User: What chemical problem does this site on a carrier domain-containing protein from Marinobacter pose for a nanobody?

Reply: It combines a greasy helix, rich in leucine and isoleucine, with loops bearing acidic and polar groups. A binder has to cover the hydrocarbon while finding partners for any polar groups it shields from water. All the structures and binding effects discussed here are computed by a model, not measured.

User: Here are the sequences, each numbered sequentially, with no antibody numbering scheme.

Target: MSSATATRDAIEAVIRSHLPNARLSAFSATARLNADLAIDSIMLLQLIVHLELEHGLRIPEEALLSHQLETIEDLEALLVATGNPEVSL

Starting nanobody: QVQLQESGGGLVQAGGSLRLSCAASERTISNYDMGWFRQGPGKEREFAAAIRASDGSTYYADSVKGRFTISRDNDKNTVYLQMNSLKPDDTAVYYCAAAILYPDYYSGRDYMKTYWGQGTQVTVSS

Predicted structure:
Amino acid sequence: MSSATATRDAIEAVIRSHLPNARLSAFSATARLNADLAIDSIMLLQLIVHLELEHGLRIPEEALLSHQLETIEDLEALLVATGNPEVSL
Amino acid sequence: QVQLQESGGGLVQAGGSLRLSCAASERTISNYDMGWFRQGPGKEREFAAAIRASDGSTYYADSVKGRFTISRDNDKNTVYLQMNSLKPDDTAVYYCAAAILYPDYYSGRDYMKTYWGQGTQVTVSS
Repeated sequence: MSSATATRDAIEAVIRSHLPNARLSAFSATARLNADLAIDSIMLLQLIVHLELEHGLRIPEEALLSHQLETIEDLEALLVATGNPEVSL
Repeated sequence: QVQLQESGGGLVQAGGSLRLSCAASERTISNYDMGWFRQGPGKEREFAAAIRASDGSTYYADSVKGRFTISRDNDKNTVYLQMNSLKPDDTAVYYCAAAILYPDYYSGRDYMKTYWGQGTQVTVSS
């Protein structure tokens, strides 16, 4: 189960923990990844991997192929929980 | 459009070395940030190494730091991963990735795109 608040909190946590050069003080739903947060393409690759490893959140491959990422909410909208069973838990 | 093809994988004994190559086609990759990711058996894909196009800065996961070296040869349109002191835990499919930022100075909006190769298997025996 993902909610906008929980997913956004996970994104912020990964940036805080793994992207020390990011301008985290500008973090918000509408913050632009590069222009506002100083996240570049390598940092984005690292962010994507750590979201999966530490929070179980991934971007389906089809979504990466069809989307250009600009803002935190763009990234948030593409993330889905991994291993989320249909039956429960 | 960037097409990436990995090579150089194989079977090696623990303590050995391998050099992976990632050849790009269709476009010159000199302006692309490049990276290597890996996915071990029963695991999720994880970051291993990256090299920045603008200044050649390199980045490594803690698990490979000091053992792996990423480099690029723009004349050959190729990125390399030199893997030394290999351990059984390094067994994985290794994926090459390219990423680029498209700045739009007029709007202040930036877009990023990524491209991925098909992977090459590395198996480290004890």

The first variant combines Arg52Lys in CDR2 with Asp110Tyr and Thr114Asp in CDR3. How does it fare?

Reply: Predicted binding is reduced. In the starting design, binder Arg52 forms a salt bridge with target Asp40, while binder residues 110 and 114 only graze the target. The variant has no reliable placement, so its contacts cannot be read, and no single mutation can be blamed.

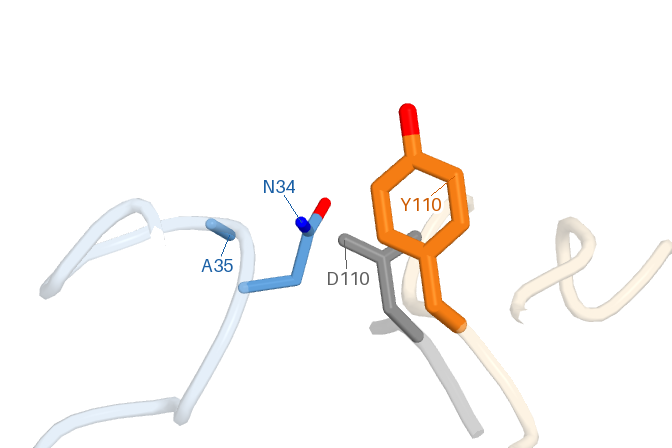
Asp110Tyr is overlaid on the earlier pose near target Asn34 and Ala35, with the old side chain gray, the new one orange and target residues blue. The close-ups each come from a single predicted structure, whose polar contacts are dashed; a bond that most other predictions lack is treated as absent in the text.

User: What about Thr114Asp alone?

Reply: It also scores below the starting design. The threonine lies at the edge of target Leu45 and Leu64, and with aspartate the model finds no convincing complex. In this arrangement, a charge beside those leucines may be costly.

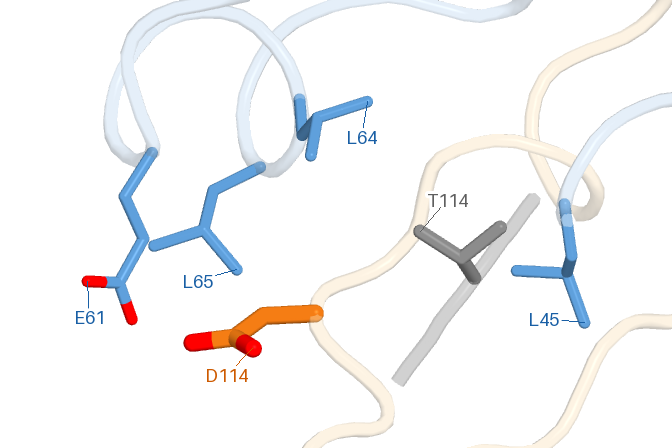
Thr114Asp is overlaid on the earlier pose beside target Leu45, Glu61, Leu64 and Leu65.

User: And Ala99Asp, also in CDR3?

Reply: That is predicted to diminish binding. The alanine rests against target Ser41 and Leu45. The variant's placement is uncertain, but a carboxylate there would probably lose water without gaining a compensating charge.

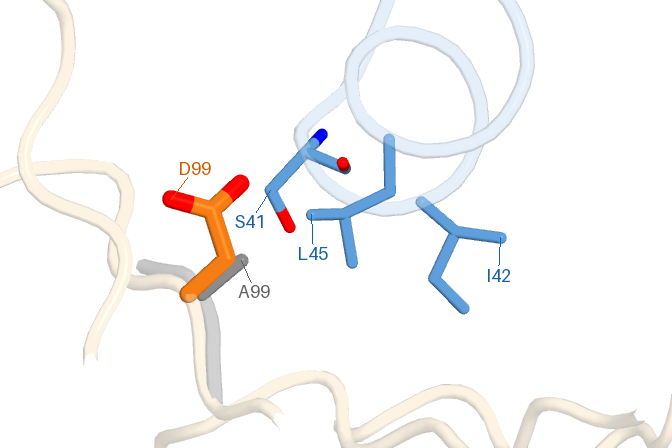
Ala99Asp is overlaid on the earlier pose near target Ser41, Ile42 and Leu45.

User: What does Arg52Gly do?

Reply: It is predicted to be harmful, and it leaves no dependable pose. Glycine can supply neither the arginine's salt bridge to target Asp40 nor its contact with Ile42, which suggests that this long, positive side chain helps anchor the nanobody.

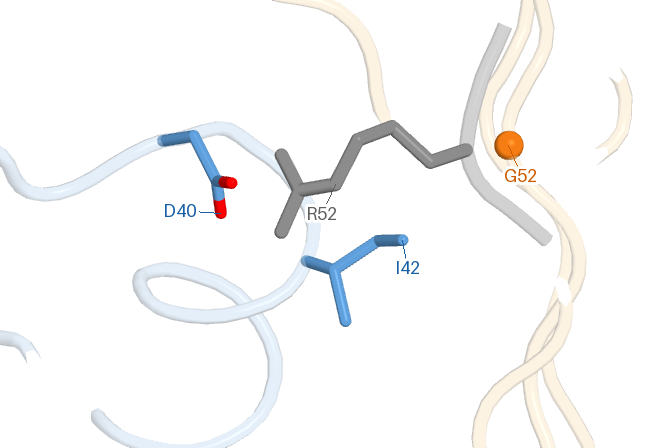
Arg52Gly is shown with target Asp40 and Ile42.

User: How about Asp33Trp in CDR1?

Reply: Predicted binding drops below that of the starting design. The aspartate hydrogen-bonds to target Ser41 and touches Ile42. Tryptophan might seem a good partner for isoleucine, but the model cannot settle on a complex, perhaps because the ring fits poorly where a short polar group sat.

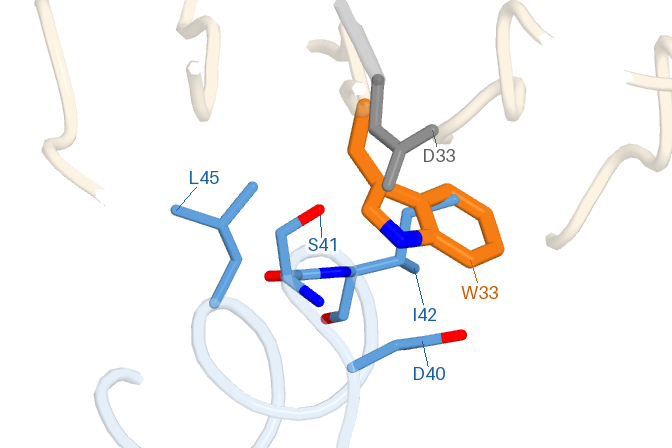
Asp33Trp is overlaid on the earlier pose among target Asp40, Ser41, Ile42 and Leu45.

User: What happens with Leu101Gln in CDR3?

Reply: Predicted binding is essentially unchanged. Glutamine keeps the leucine's contact with target Asn34 and adds a hydrogen bond to it. Elsewhere, gains and losses appear to balance: binder Ala97 reaches target Leu45, for instance, while binder Phe47 loses target Val49. An exposed hydrogen bond often just replaces one made with water. The starting design remains the current lead.

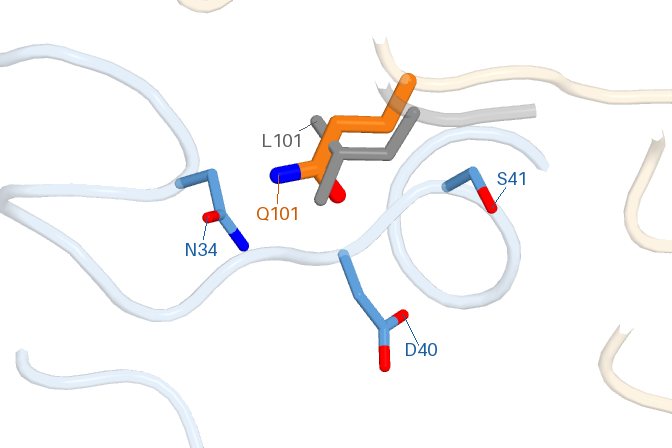
Leu101Gln is shown with target Asn34, Asp40 and Ser41.

User: What about Tyr59Arg in CDR2, together with Asp110Tyr and Thr114Asp?

Reply: Predicted binding is greatly improved, and this variant becomes the current lead. The nanobody shifts on the target. Where binder Tyr59 touched target Ile42, Arg59 hydrogen-bonds to Gln46 and lies against Asn21. Binder Tyr110 makes a backbone-to-backbone hydrogen bond with target Leu69, and binder Asp114 meets target Leu45. The shift also takes binder Glu44 away from the like charge of target Glu52, although it brings binder Asp33 near target Asp40.

This result cannot divide the credit among the mutations. Since Thr114Asp is predicted to be harmful alone, it may be either helpful in the new pose or merely tolerated.

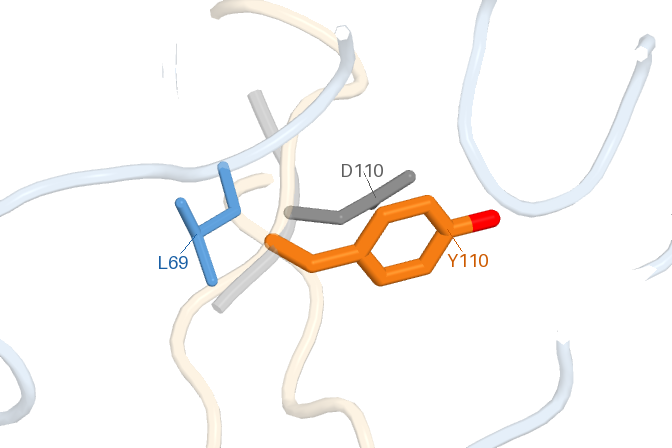
Asp110Tyr is shown near target Leu69, with the old binder laid onto the new pose.

User: On that lead, what does Met112Phe in CDR3 do?

Reply: It is predicted to boost binding and is carried forward. Methionine touches target Leu44, Leu45 and Ile48. Phenylalanine keeps those partners and also reaches Ser41, Leu64 and Leu69. The rigid ring probably fills this hydrophobic hollow more completely, outweighing a lost contact between binder Asp104 and target Gln68.

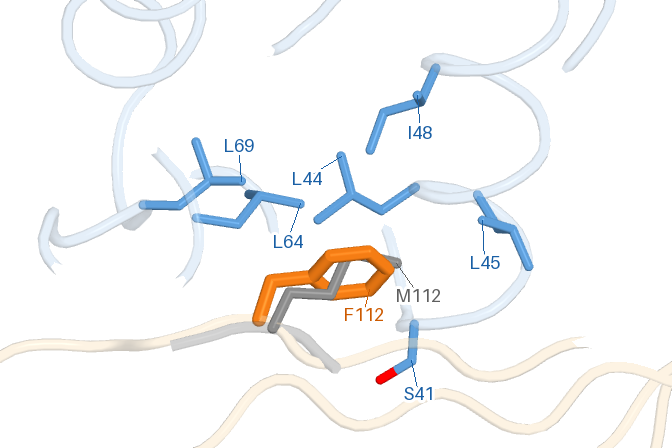
Met112Phe is shown among target Ser41, Leu44, Leu45, Ile48, Leu64 and Leu69.

User: And Tyr110Asp, which restores the original residue?

Reply: It scores far below the current lead. Tyrosine lies against target Glu70 while its backbone bonds to Leu69. Aspartate loses both interactions and only brushes the loop, and binder Tyr111 loses its contact with target His67. This isolates Tyr110 as important in the present design. The ring may hold the backbone in place for bonding, whereas aspartate may be repelled by Glu70.

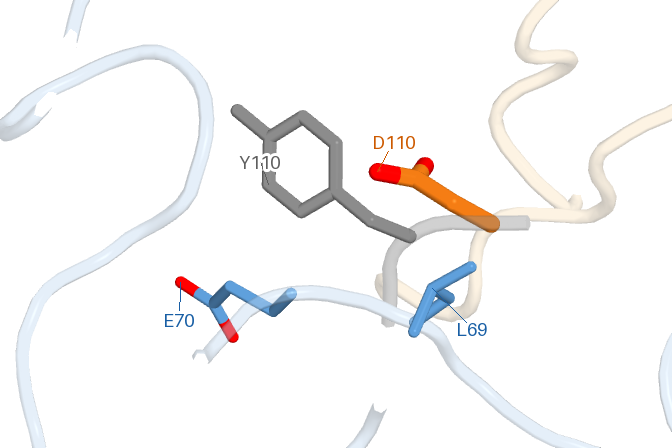
Tyr110Asp is shown beside target Leu69 and Glu70.

User: Binder Asp33 now sits near target Asp40. How does Asp33His fare?

Reply: Predicted binding is sharply reduced. Despite the neighbouring like charge, the aspartate hydrogen-bonds to target Ser41 and fits against both Ser41 and Ile42. Histidine removes the negative charge but yields no trustworthy pose, suggesting that the local fit matters more than the repulsion.

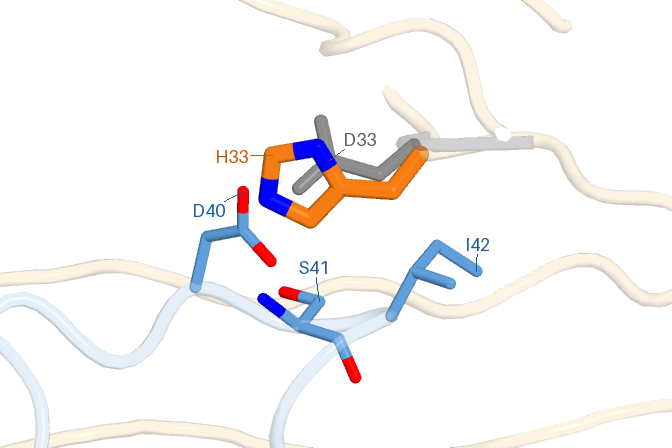
Asp33His is overlaid on the earlier pose near target Asp40, Ser41 and Ile42.

User: And the more compact Asp33Pro?

Reply: It too is predicted to be very harmful, again with no clear placement. Proline's side chain cannot hydrogen-bond to target Ser41, and it restricts the binder's backbone. Bulk alone therefore seems unlikely to explain this position's sensitivity.

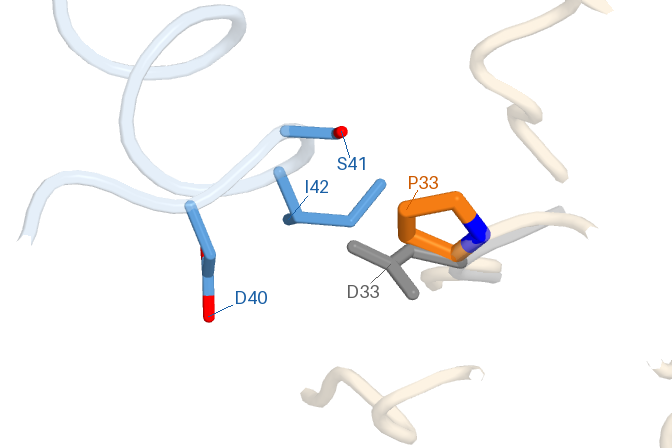
Asp33Pro is overlaid on the earlier pose beside target Asp40, Ser41 and Ile42.

User: What about Pro103Tyr in CDR3?

Reply: It scores above the current lead and takes its place. Neither residue touches the target consistently, so the contacts do not explain the gain. Replacing proline might let CDR3 adopt a more suitable shape, but that is conjecture.

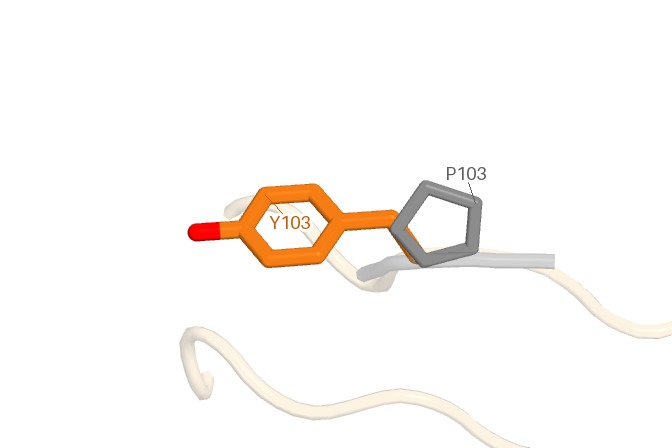
Pro103Tyr is shown with no target residue close enough to draw.

User: Does the neighbour of Tyr110 respond to Tyr111Phe?

Reply: The mutation is predicted to be harmless, with no clear gain. Either ring lies against target His67 and Gln68, so the hydroxyl appears dispensable. The current lead keeps its tyrosine.

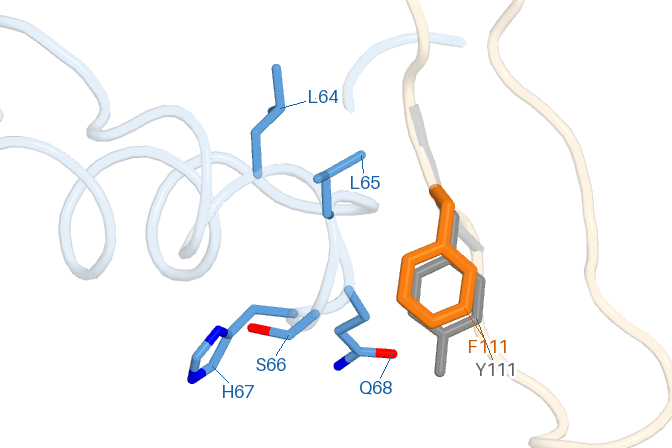
Tyr111Phe is shown along target Leu64, Leu65, Ser66, His67 and Gln68.

User: What if the charge at binder position 33 is reversed, with Asp33Arg?

Reply: That is predicted to diminish binding greatly. Arginine does not pair with target Asp40. The nanobody adopts a different pose, in which Arg33 leaves target Ser41 and Ile42 to form a salt bridge with Glu61 and a hydrogen bond to the backbone of Ile59. Those contacts apparently cannot make up for the lost arrangement.

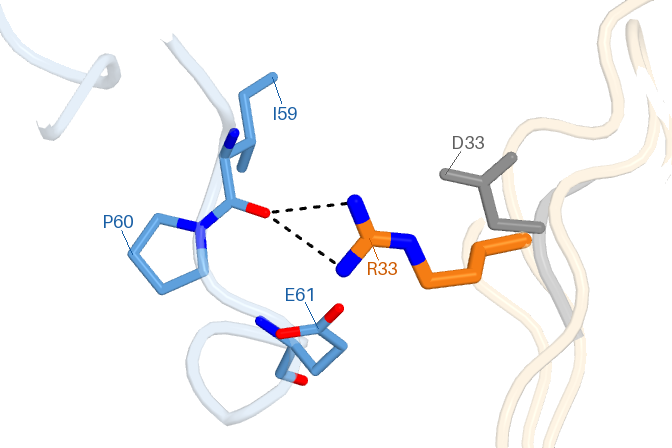
Asp33Arg is shown near target Ile59, Pro60 and Glu61, with the old binder laid onto the new pose.

User: How does Ala99Ile do?

Reply: It scores far below the current lead. Alanine touches target Ser41, and isoleucine extends to Ile42 and Leu45 as well. Binder Arg59 also gains target Met43, but binder Asp33 loses Ser41 and binder Phe37 loses Ile42. The branched side chain may wedge its neighbours away from the helix. Together with Ala99Asp, this suggests that the position has little room to spare.

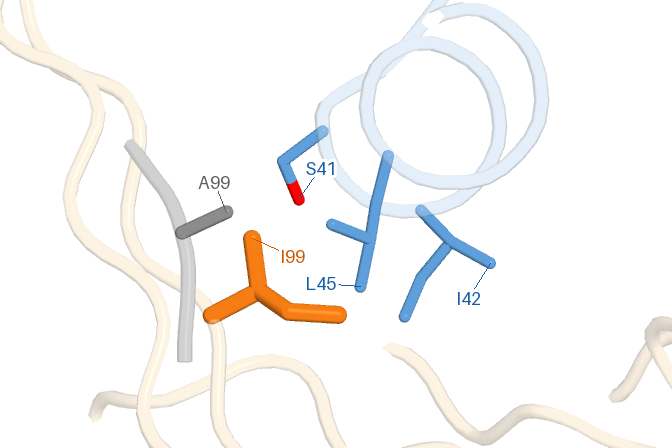
Ala99Ile is shown against target Ser41, Ile42 and Leu45.

User: What about Asp33Lys and Met34Ile in CDR1, combined with Leu101Tyr?

Reply: Predicted binding is greatly reduced, and no credible pose emerges. In the current lead, binder Asp33 sits against target Ser41 and Ile42, Met34 skims Ile42, and the backbone of Leu101 hydrogen-bonds to Ser41. Losing Asp33 is a plausible cause, given the other variants there, but the three effects cannot be separated.

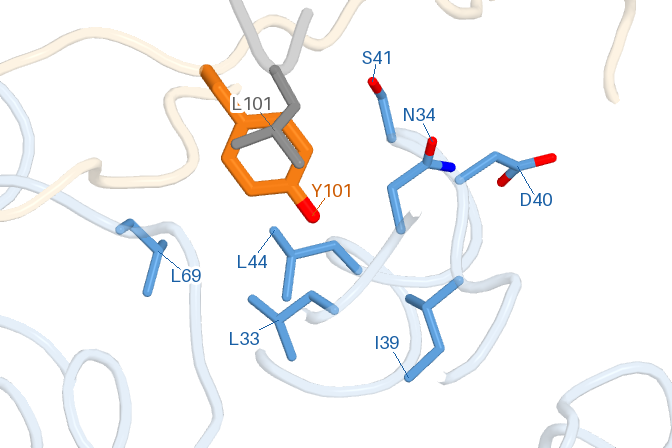
Leu101Tyr is overlaid on the earlier pose near target residues including Asn34, Asp40, Ser41 and Leu44.

User: Which design comes out best overall?

Reply: The one carrying Tyr59Arg, Pro103Tyr, Asp110Tyr, Met112Phe and Thr114Asp. Its predicted binding is greatly improved over the start, and the model is confident in its interface.

Final nanobody: QVQLQESGGGLVQAGGSLRLSCAASERTISNYDMGWFRQGPGKEREFAAAIRASDGSTRYADSVKGRFTISRDNDKNTVYLQMNSLKPDDTAVYYCAAAILYYDYYSGRYYFKDYWGQGTQVTVSS

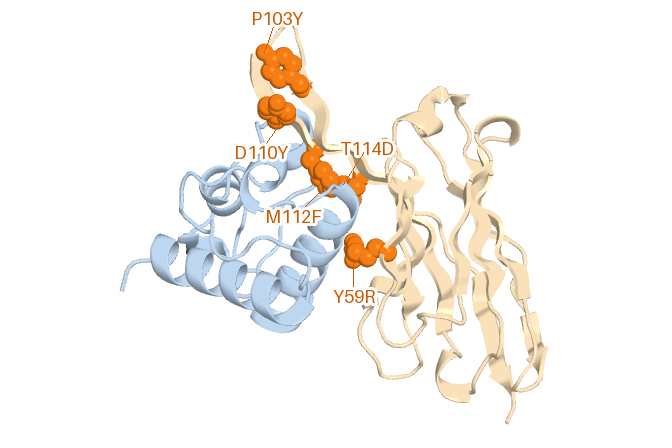
The final complex is shown with the target pale blue, the binder pale orange and the side chains that differ from the start as orange spheres.

User: So what does this target want from a binder?

Reply: The predictions favor hydrophobic cover for its helix. Binder Phe112 fills the hollow around target Leu44, Leu45, Ile48, Leu64 and Leu69, while framework residues Phe37, Phe47 and Trp116, none of them varied here, cover the stretch from target Ile42 to Val49. Along the target's His67 to Glu70 loop, the model prefers tyrosine at binder position 110, with its backbone bond to Leu69, and accepts either tyrosine or phenylalanine at 111.

For polar partners, the predictions favor binder Arg52 opposite target Asp40. Binder Arg59 bonds to target Gln46, although its contribution is never isolated. Binder Tyr103 is favored without any steady contact.

Near target Ser41 and Ile42, the predictions favor keeping aspartate at binder position 33 and a small alanine at 99. They argue against larger or charged residues at 99, aspartate at 110, and replacing Asp33 just to relieve its apparent repulsion. At this site, extra contacts seem to help only when the surrounding fit survives.